Designing a minibinder against an Oscillospiraceae HTH dtxR-type domain-containing protein

Target sequence: MEELTSTHLRYLLAIYQIAKLERDVCSTSISQFLNVSGPSVSRMLGVLTQKKLIAKMRYSKIYLTDKGFLLARELDKKVTLLKERIPRMGIPMTEEEIEQVAFALAELIANR

Starting binder sequence: DDPELIKRLKKFVQEFSEEIEEVEAPNRDEETEELGKIVKKKKSTEDKFLIKAKKVVQKLVFKLAEKYGVDVVEVLYGLYKLMIELLKEE

The two are predicted to dock like this:
């Protein structure tokens, strides 16, 4: 199986987290959640669809496939744990930095 | 829950901390090239993970140490500890 990039995983996690908040998952909500351009979102959604990690429904709604869901759920579990534990390092990181570090480490372990 | 991976991560952290201390040496260009060649000769899946881990951890360590004035080795072991916690939770 082809290895997933950091960007692939970032989008899968975003899709999972938006859905967990009971929000519609679409290009607009993903763009706002990740603070990225609409064209970038559209291109990546095409890539994730081709890899069979997401599926499109009516009105541009998006769902995780079984494979995409399992990957995103495991990644979210790791990110959530790390966000709790990183402050214990004693470094006064911002919430944004904590999330960046958590994602980088979670992705690294998930992709091993 | 992967004891072999935990063992390899520990070795990686020891080698990385030694590499960080050697960066202060005046003649590091030749040593850096030789180290890179040695790593490339290891062509296992585990070697790929350790190479990627080194790049990710190195970037985070230097970023945090520089921004917050924390010792580079202290950040390294902090991140290592978090990675071990993740592996044990599986």
């Amino acid at each position: 199986m082809e290895e997933l990039t950091s960007t692939h995983l970032r989008y899968l996690l975003a899709i999972y987290q938006i859905a967990k908040l009971e929000r519609d998952v679409c290009s607009t909500s993903i763009s706002q959640f990740l603070n990225v351009s609409g064209p970038s979102v559209s291109r990546m959604l095409g890539v994730l669809t081709q890899k069979k990690l997401i599926a499109k429904m009516r009105y541009s709604k998006i769902y995780l496939t079984d494979k995409g869901f399992l990957l995103a759920r495991e990644l979210d579990k790791k990110v959530t744990l790390l966000k709790e534990r990183i402050p214990r390092m004693g470094i006064p990181m911002t919430e944004e930095e904590i999330e960046q570090v958590a994602f980088a480490l979670a992705e690294l372990i998930a992709n091993r | 829950d992967d004891p072999e991976l935990i063992k390899r991560l520990k070795k990686f952290v020891q080698e990385f901390s030694e590499e960080i201390e050697e960066v202060e040496a005046p003649n590091r260009d030749e040593e850096t090239e030789e180290l890179g060649k040695i790593v490339k000769k290891k062509k296992s899946t585990e070697d790929k993970f350790l190479i990627k881990a080194k790049k990710v951890v190195q970037k985070l360590v230097f970023k945090l140490a520089e921004k917050y004035g924390v010792d580079v080795v202290e950040v390294l072991y902090g991140l290592y500890k978090l990675m071990i916690e993740l592996l044990k939770e599986e």

The site is a largely helical surface of the target. Its hydrophobic residues, including L82, M89, I91, M93, V101, L105, L108 and I109, lie among the charged K78, R85, E97 and R112. The 90-residue binder meets it mainly through helices 3 and 4. Nothing here is measured in a lab: every structure and outcome is a computed prediction.

Mutations are always in the binder. Each variant is made from, and compared with, the current lead, which at first is the starting design.

1. Binder K52 and A53, in helix 3, both rest against target L108. K52 also forms a salt bridge with target E3, and E85, in helix 4, forms one with target R85. Do K52N, A53R and E85K together help or hurt?

Prediction: They hurt badly, and no reliable bound structure emerges. Arginine may crowd L108, and lysine would put a positive charge opposite R85, but the three effects cannot be separated.

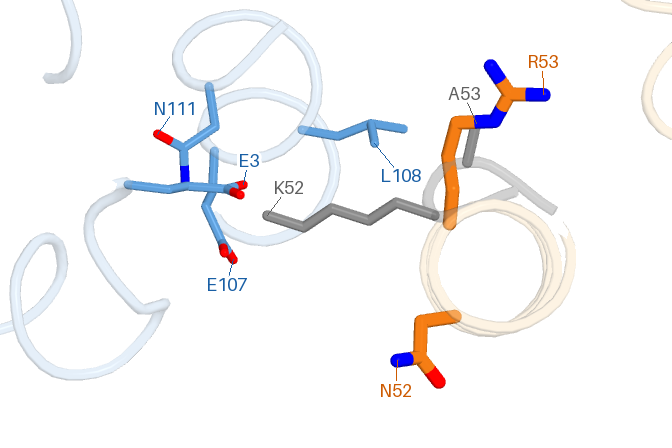
K52N and A53R are overlaid on the earlier pose near target E3, E107, L108 and N111, with old side chains gray, new ones orange and target residues blue. The close-ups each come from a single predicted structure, whose polar contacts are dashed; some don't hold up in repeat predictions, and the text doesn't count them.

2. Binder N27, in a loop, and F62, in helix 3, make no consistent target contact, while E85 pairs with target R85. Is a variant with N27T, F62I and E85K expected to strengthen or weaken binding?

Prediction: It should weaken binding sharply, and its placement is uncertain. E85K is common to both variants so far, which makes charge repulsion a suspect, although F62I could also disturb the binder's fold.

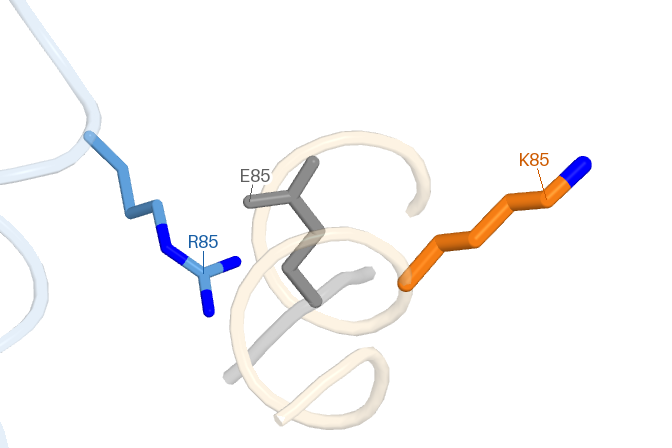
E85K is shown with target R85.

3. Binder L5, in helix 1, only grazes target R112. Neither F16, in the same helix, nor K48, in helix 3, has a lasting target contact. With L5D, F16L and K48P, does the binder hold on more tightly or more loosely?

Prediction: More tightly, and this variant becomes the current lead. D5 lies against target R112 and forms a salt bridge with it, while binder M83 gains contact with target I109. L16 and P48 stay off the interface. A negative charge beside arginine is a plausible reason for the gain, but no mutation is tested alone.

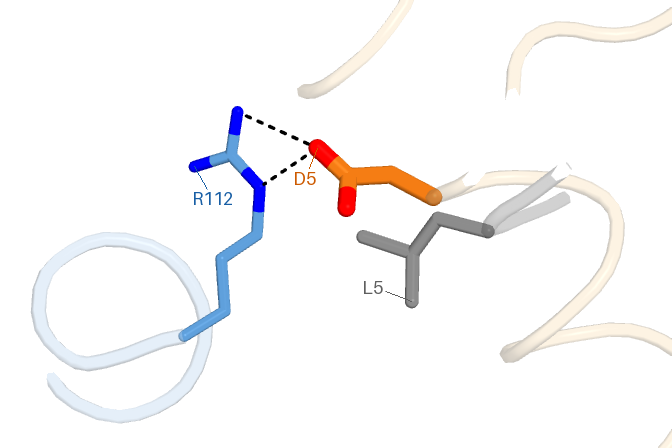
L5D is shown with target R112.

4. Binder F49, in helix 3, lies against target L108 and R112. Does F49Y help or hurt?

Prediction: It hurts greatly, leaving no dependable pose. Tyrosine adds only a hydroxyl, so this spot may lack either the room or a hydrogen-bond partner for a polar group.

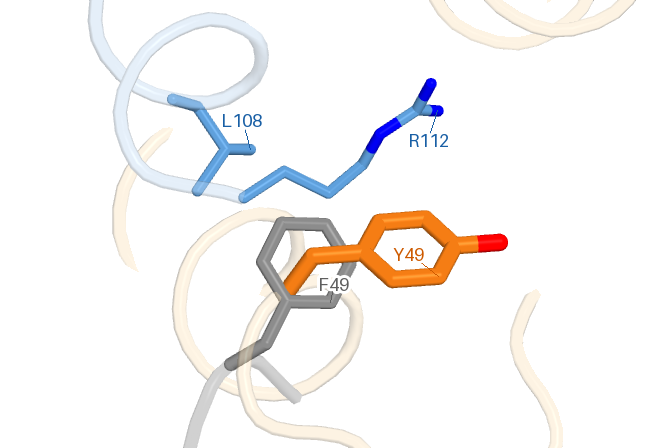
F49Y is shown with target L108 and R112.

5. Binder L60, in helix 3, touches target V101 and L105, whereas I6 in helix 1 and K43 in a loop have no regular target contact. Should I6L, K43G and L60I strengthen or weaken binding?

Prediction: They weaken it considerably. I60 keeps V101 but loses L105, and binder L82 loses target M89 and L105. L6 and G43 remain off the interface. Isoleucine branches closer to the backbone and may fit less well than leucine, though the other mutations could contribute.

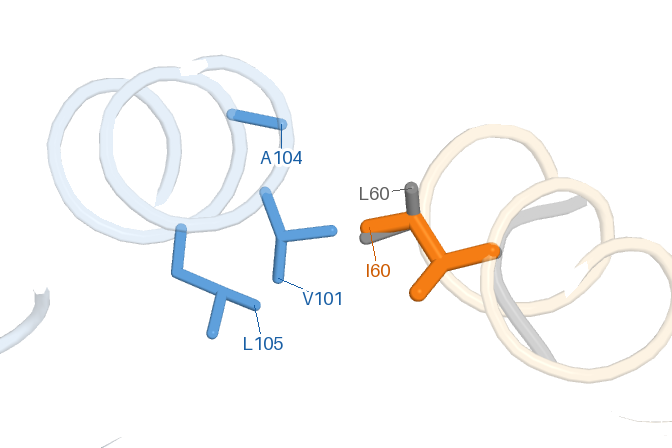
L60I is shown with target V101, A104 and L105.

6. Binder Y68, in helix 3, nestles against target I91, P92, M93 and E97, and hydrogen-bonds to E97 and the backbone of P92. Does Y68K bind more tightly or more loosely than the current lead?

Prediction: Far more loosely, with no trustworthy model of the complex. Lysine could in principle pair with E97, but it probably cannot replace a broad ring that covers the target's loop while positioning a hydroxyl for hydrogen bonds.

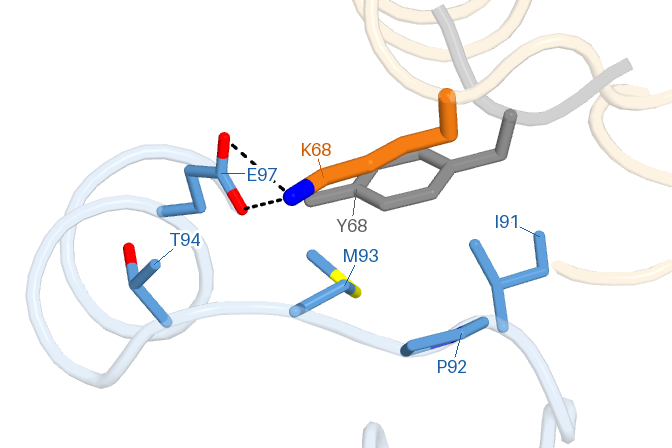
Y68K is shown with target I91, P92, M93, T94 and E97.

7. Along binder helix 3, F49 contacts target L108 and R112, V56 brushes target A104, and Y68 sits on the target's I91–M93 loop and E97. Do F49Q, V56F and Y68N help or hurt?

Prediction: They hurt severely, and the binder has no well-defined position. Two aromatic contacts give way to smaller polar groups, while a bulky ring arrives near A104. Any of these could be responsible.

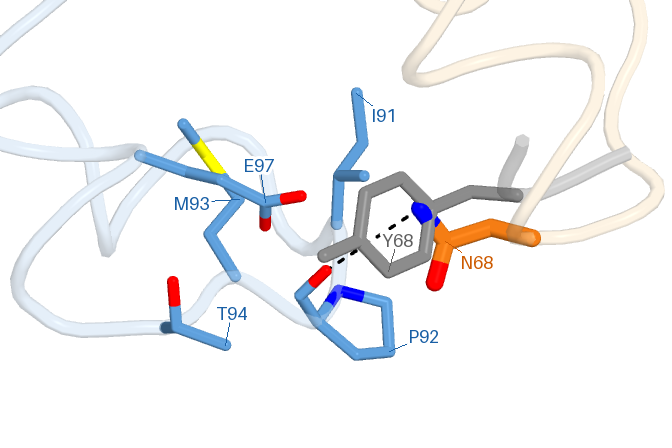
Y68N is shown with target I91, P92, M93, T94 and E97.

8. The current lead still has F49 against target L108 and R112. Is F49H expected to strengthen or weaken binding?

Prediction: It weakens binding greatly, and no convincing pose is found. Histidine is smaller than phenylalanine and tyrosine is larger, yet both lose. Together with the glutamine variant, this suggests that the position needs a nonpolar group.

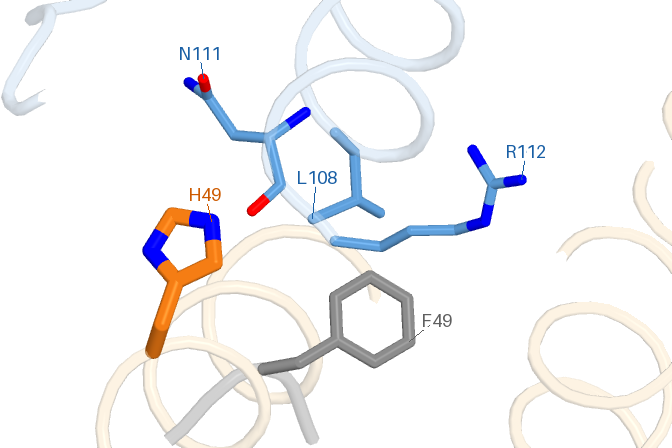
F49H is overlaid on the earlier pose beside target L108, N111 and R112.

9. Binder L82, in helix 4, sits among the target's own L82 and its R85, I86, M89 and L105. Does L82F bind more tightly or more loosely?

Prediction: Much more loosely, without a reliable bound arrangement. Phenylalanine is still hydrophobic, so the likely problem is fitting a larger, flat ring into a space that suits leucine.

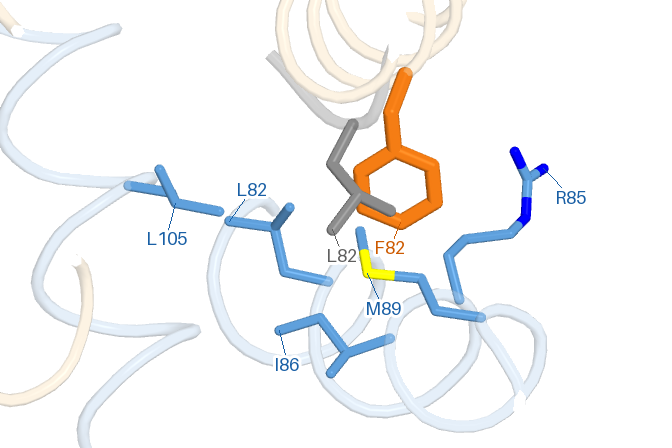
Binder L82F is shown with target L82, R85, I86, M89 and L105.

10. At that same hydrophobic cluster, where binder L82 reaches target L82, R85, I86, M89 and L105, does L82Y help or hurt?

Prediction: It hurts substantially. Y82 hydrogen-bonds to the backbone of target R85 and keeps touching R85, I86 and M89, but loses target L82 and L105. Binder D5 also stops packing against target R112. The new hydrogen bond apparently cannot make up for a ring's poorer fit.

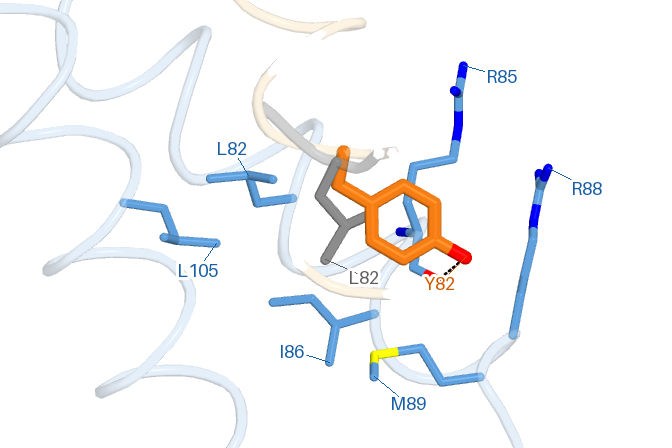
Binder L82Y is shown with target L82, R85, I86, R88, M89 and L105.

11. In the current lead, binder K52 rests on target L108. Should K52M strengthen or weaken binding?

Prediction: It weakens binding markedly. M52 still touches L108, but binder D5 loses its packing against target R112, and binder L82 loses target L105. The local contacts do not explain this. Lysine's charge may matter near target E107, which would also fit the earlier variant containing K52N.

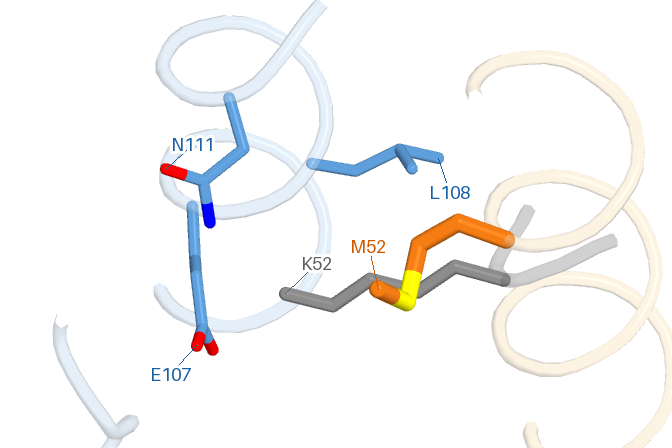
K52M is shown with target E107, L108 and N111.

12. Binder A53 touches target L108, K63 in helix 3 skims target Q100, and L87 in helix 4 lies against target I109 and R112. With A53M, K63H and L87Y, is binding tighter or looser?

Prediction: Far looser. M53 keeps L108 and H63 gains a hydrogen bond to target E97, but Y87 loses I109 and hardly reaches R112. Binder D5 and L82 also lose their packing on target R112 and L105, respectively. The larger side chains may unseat the helices, though no single mutation can be blamed.

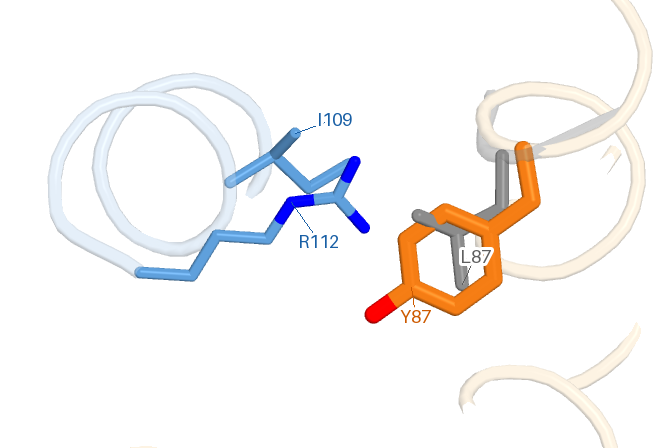
L87Y is shown with target I109 and R112.

13. Binder L64, in helix 3, leans on target M93. Does L64V help or hurt?

Prediction: It hurts a great deal, and the docking becomes uncertain. Valine is shorter and less favorable in a helix, so it may fall short of M93 or destabilize this stretch of the binder.

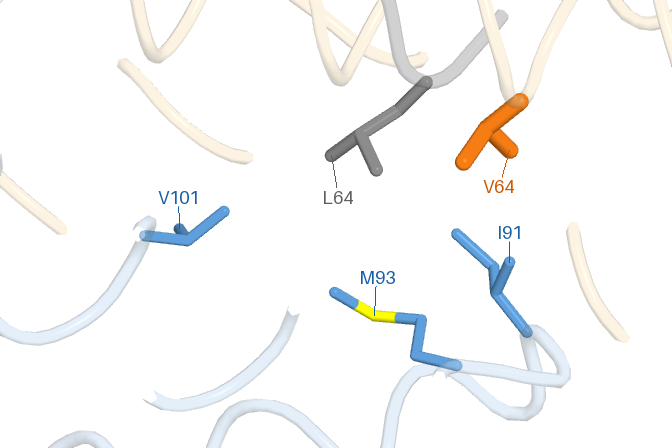
L64V is shown with target I91, M93 and V101.

14. Binder A53 contacts target L108, G78 in helix 4 just reaches target M89, and E90 in the terminal loop forms salt bridges with target K78 and R112. Are A53R, G78L and E90K expected to strengthen or weaken binding?

Prediction: They weaken it sharply, with no credible pose. Two tiny residues become bulky, and a positive charge now faces two others. Crowding and repulsion are both plausible, but their shares are unknown.

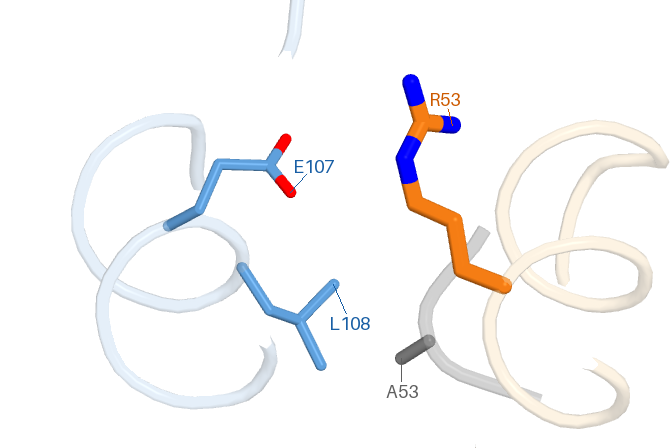
A53R is overlaid on the earlier pose beside target E107 and L108.

15. Binder L60 sits within helix 3, against target V101 and L105. Does L60P bind more tightly or more loosely?

Prediction: Much more loosely, and the complex cannot be modelled with confidence. Proline lacks both leucine's reach and the backbone NH that a helix uses for hydrogen bonding, so it probably disrupts the contact and the helix beneath it.

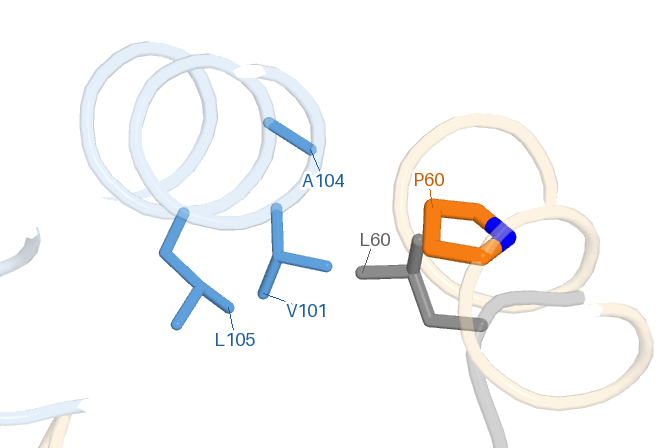
L60P is shown with target V101, A104 and L105.

16. Binder V72, in helix 4, has no persistent contact with the target. Does V72A help or hurt?

Prediction: It helps, and this variant becomes the current lead. A72 also stays off the interface, while binder D5 loses its packing against target R112 but keeps the salt bridge. The contacts do not account for the gain. Alanine's preference for helices may offer an indirect explanation.

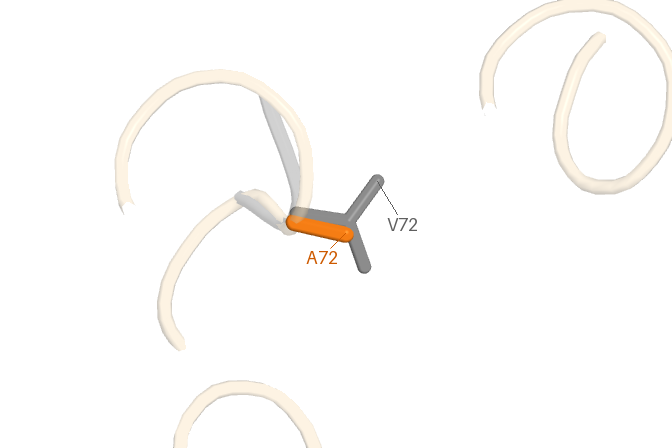
V72A is shown with no target residue close enough to draw.

The best design overall carries L5D, F16L, K48P and V72A. It is predicted to bind better than the starting design, and its interface is modelled with confidence.

Final binder sequence: DDPEDIKRLKKFVQELSEEIEEVEAPNRDEETEELGKIVKKKKSTEDPFLIKAKKVVQKLVFKLAEKYGVDAVEVLYGLYKLMIELLKEE

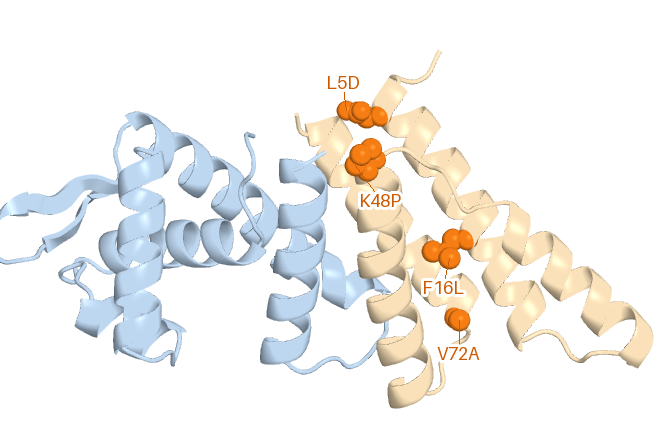
The whole final complex shows the target in pale blue and the binder in pale orange, with side chains that differ from the start as orange spheres.

What does this target want from a binder?

The predictions favor closely fitting hydrophobic side chains along helices 3 and 4. Single mutations give the clearest support for phenylalanine at binder position 49 against target L108 and R112, leucine at 60 against V101 and L105, leucine at 64 against M93, and leucine at 82 in the cluster around I86, M89 and L105. They also favor tyrosine at 68, which both covers the target's I91–M93 loop and forms hydrogen bonds, and lysine at 52, which pairs with target E107 in the final model. Binder A53, L79, M83, L86 and L87 complete the nonpolar face, although none is tested alone.

Around that face, the models favor complementary charges: binder D5 and E90 near target R112, E90 also near K78, E85 opposite R85, and K67 opposite E97. Support for these pairs comes only from modelled contacts and combined mutations.

The predictions argue against polar groups at binder position 49, aromatic rings at 82, valine at 64 and proline at 60. More tentatively, they discourage bulk at 53 and positive charges at 85 or 90. They favor preserving the existing contact face and looking for gains at its edge or in the supporting structure, as with alanine at 72.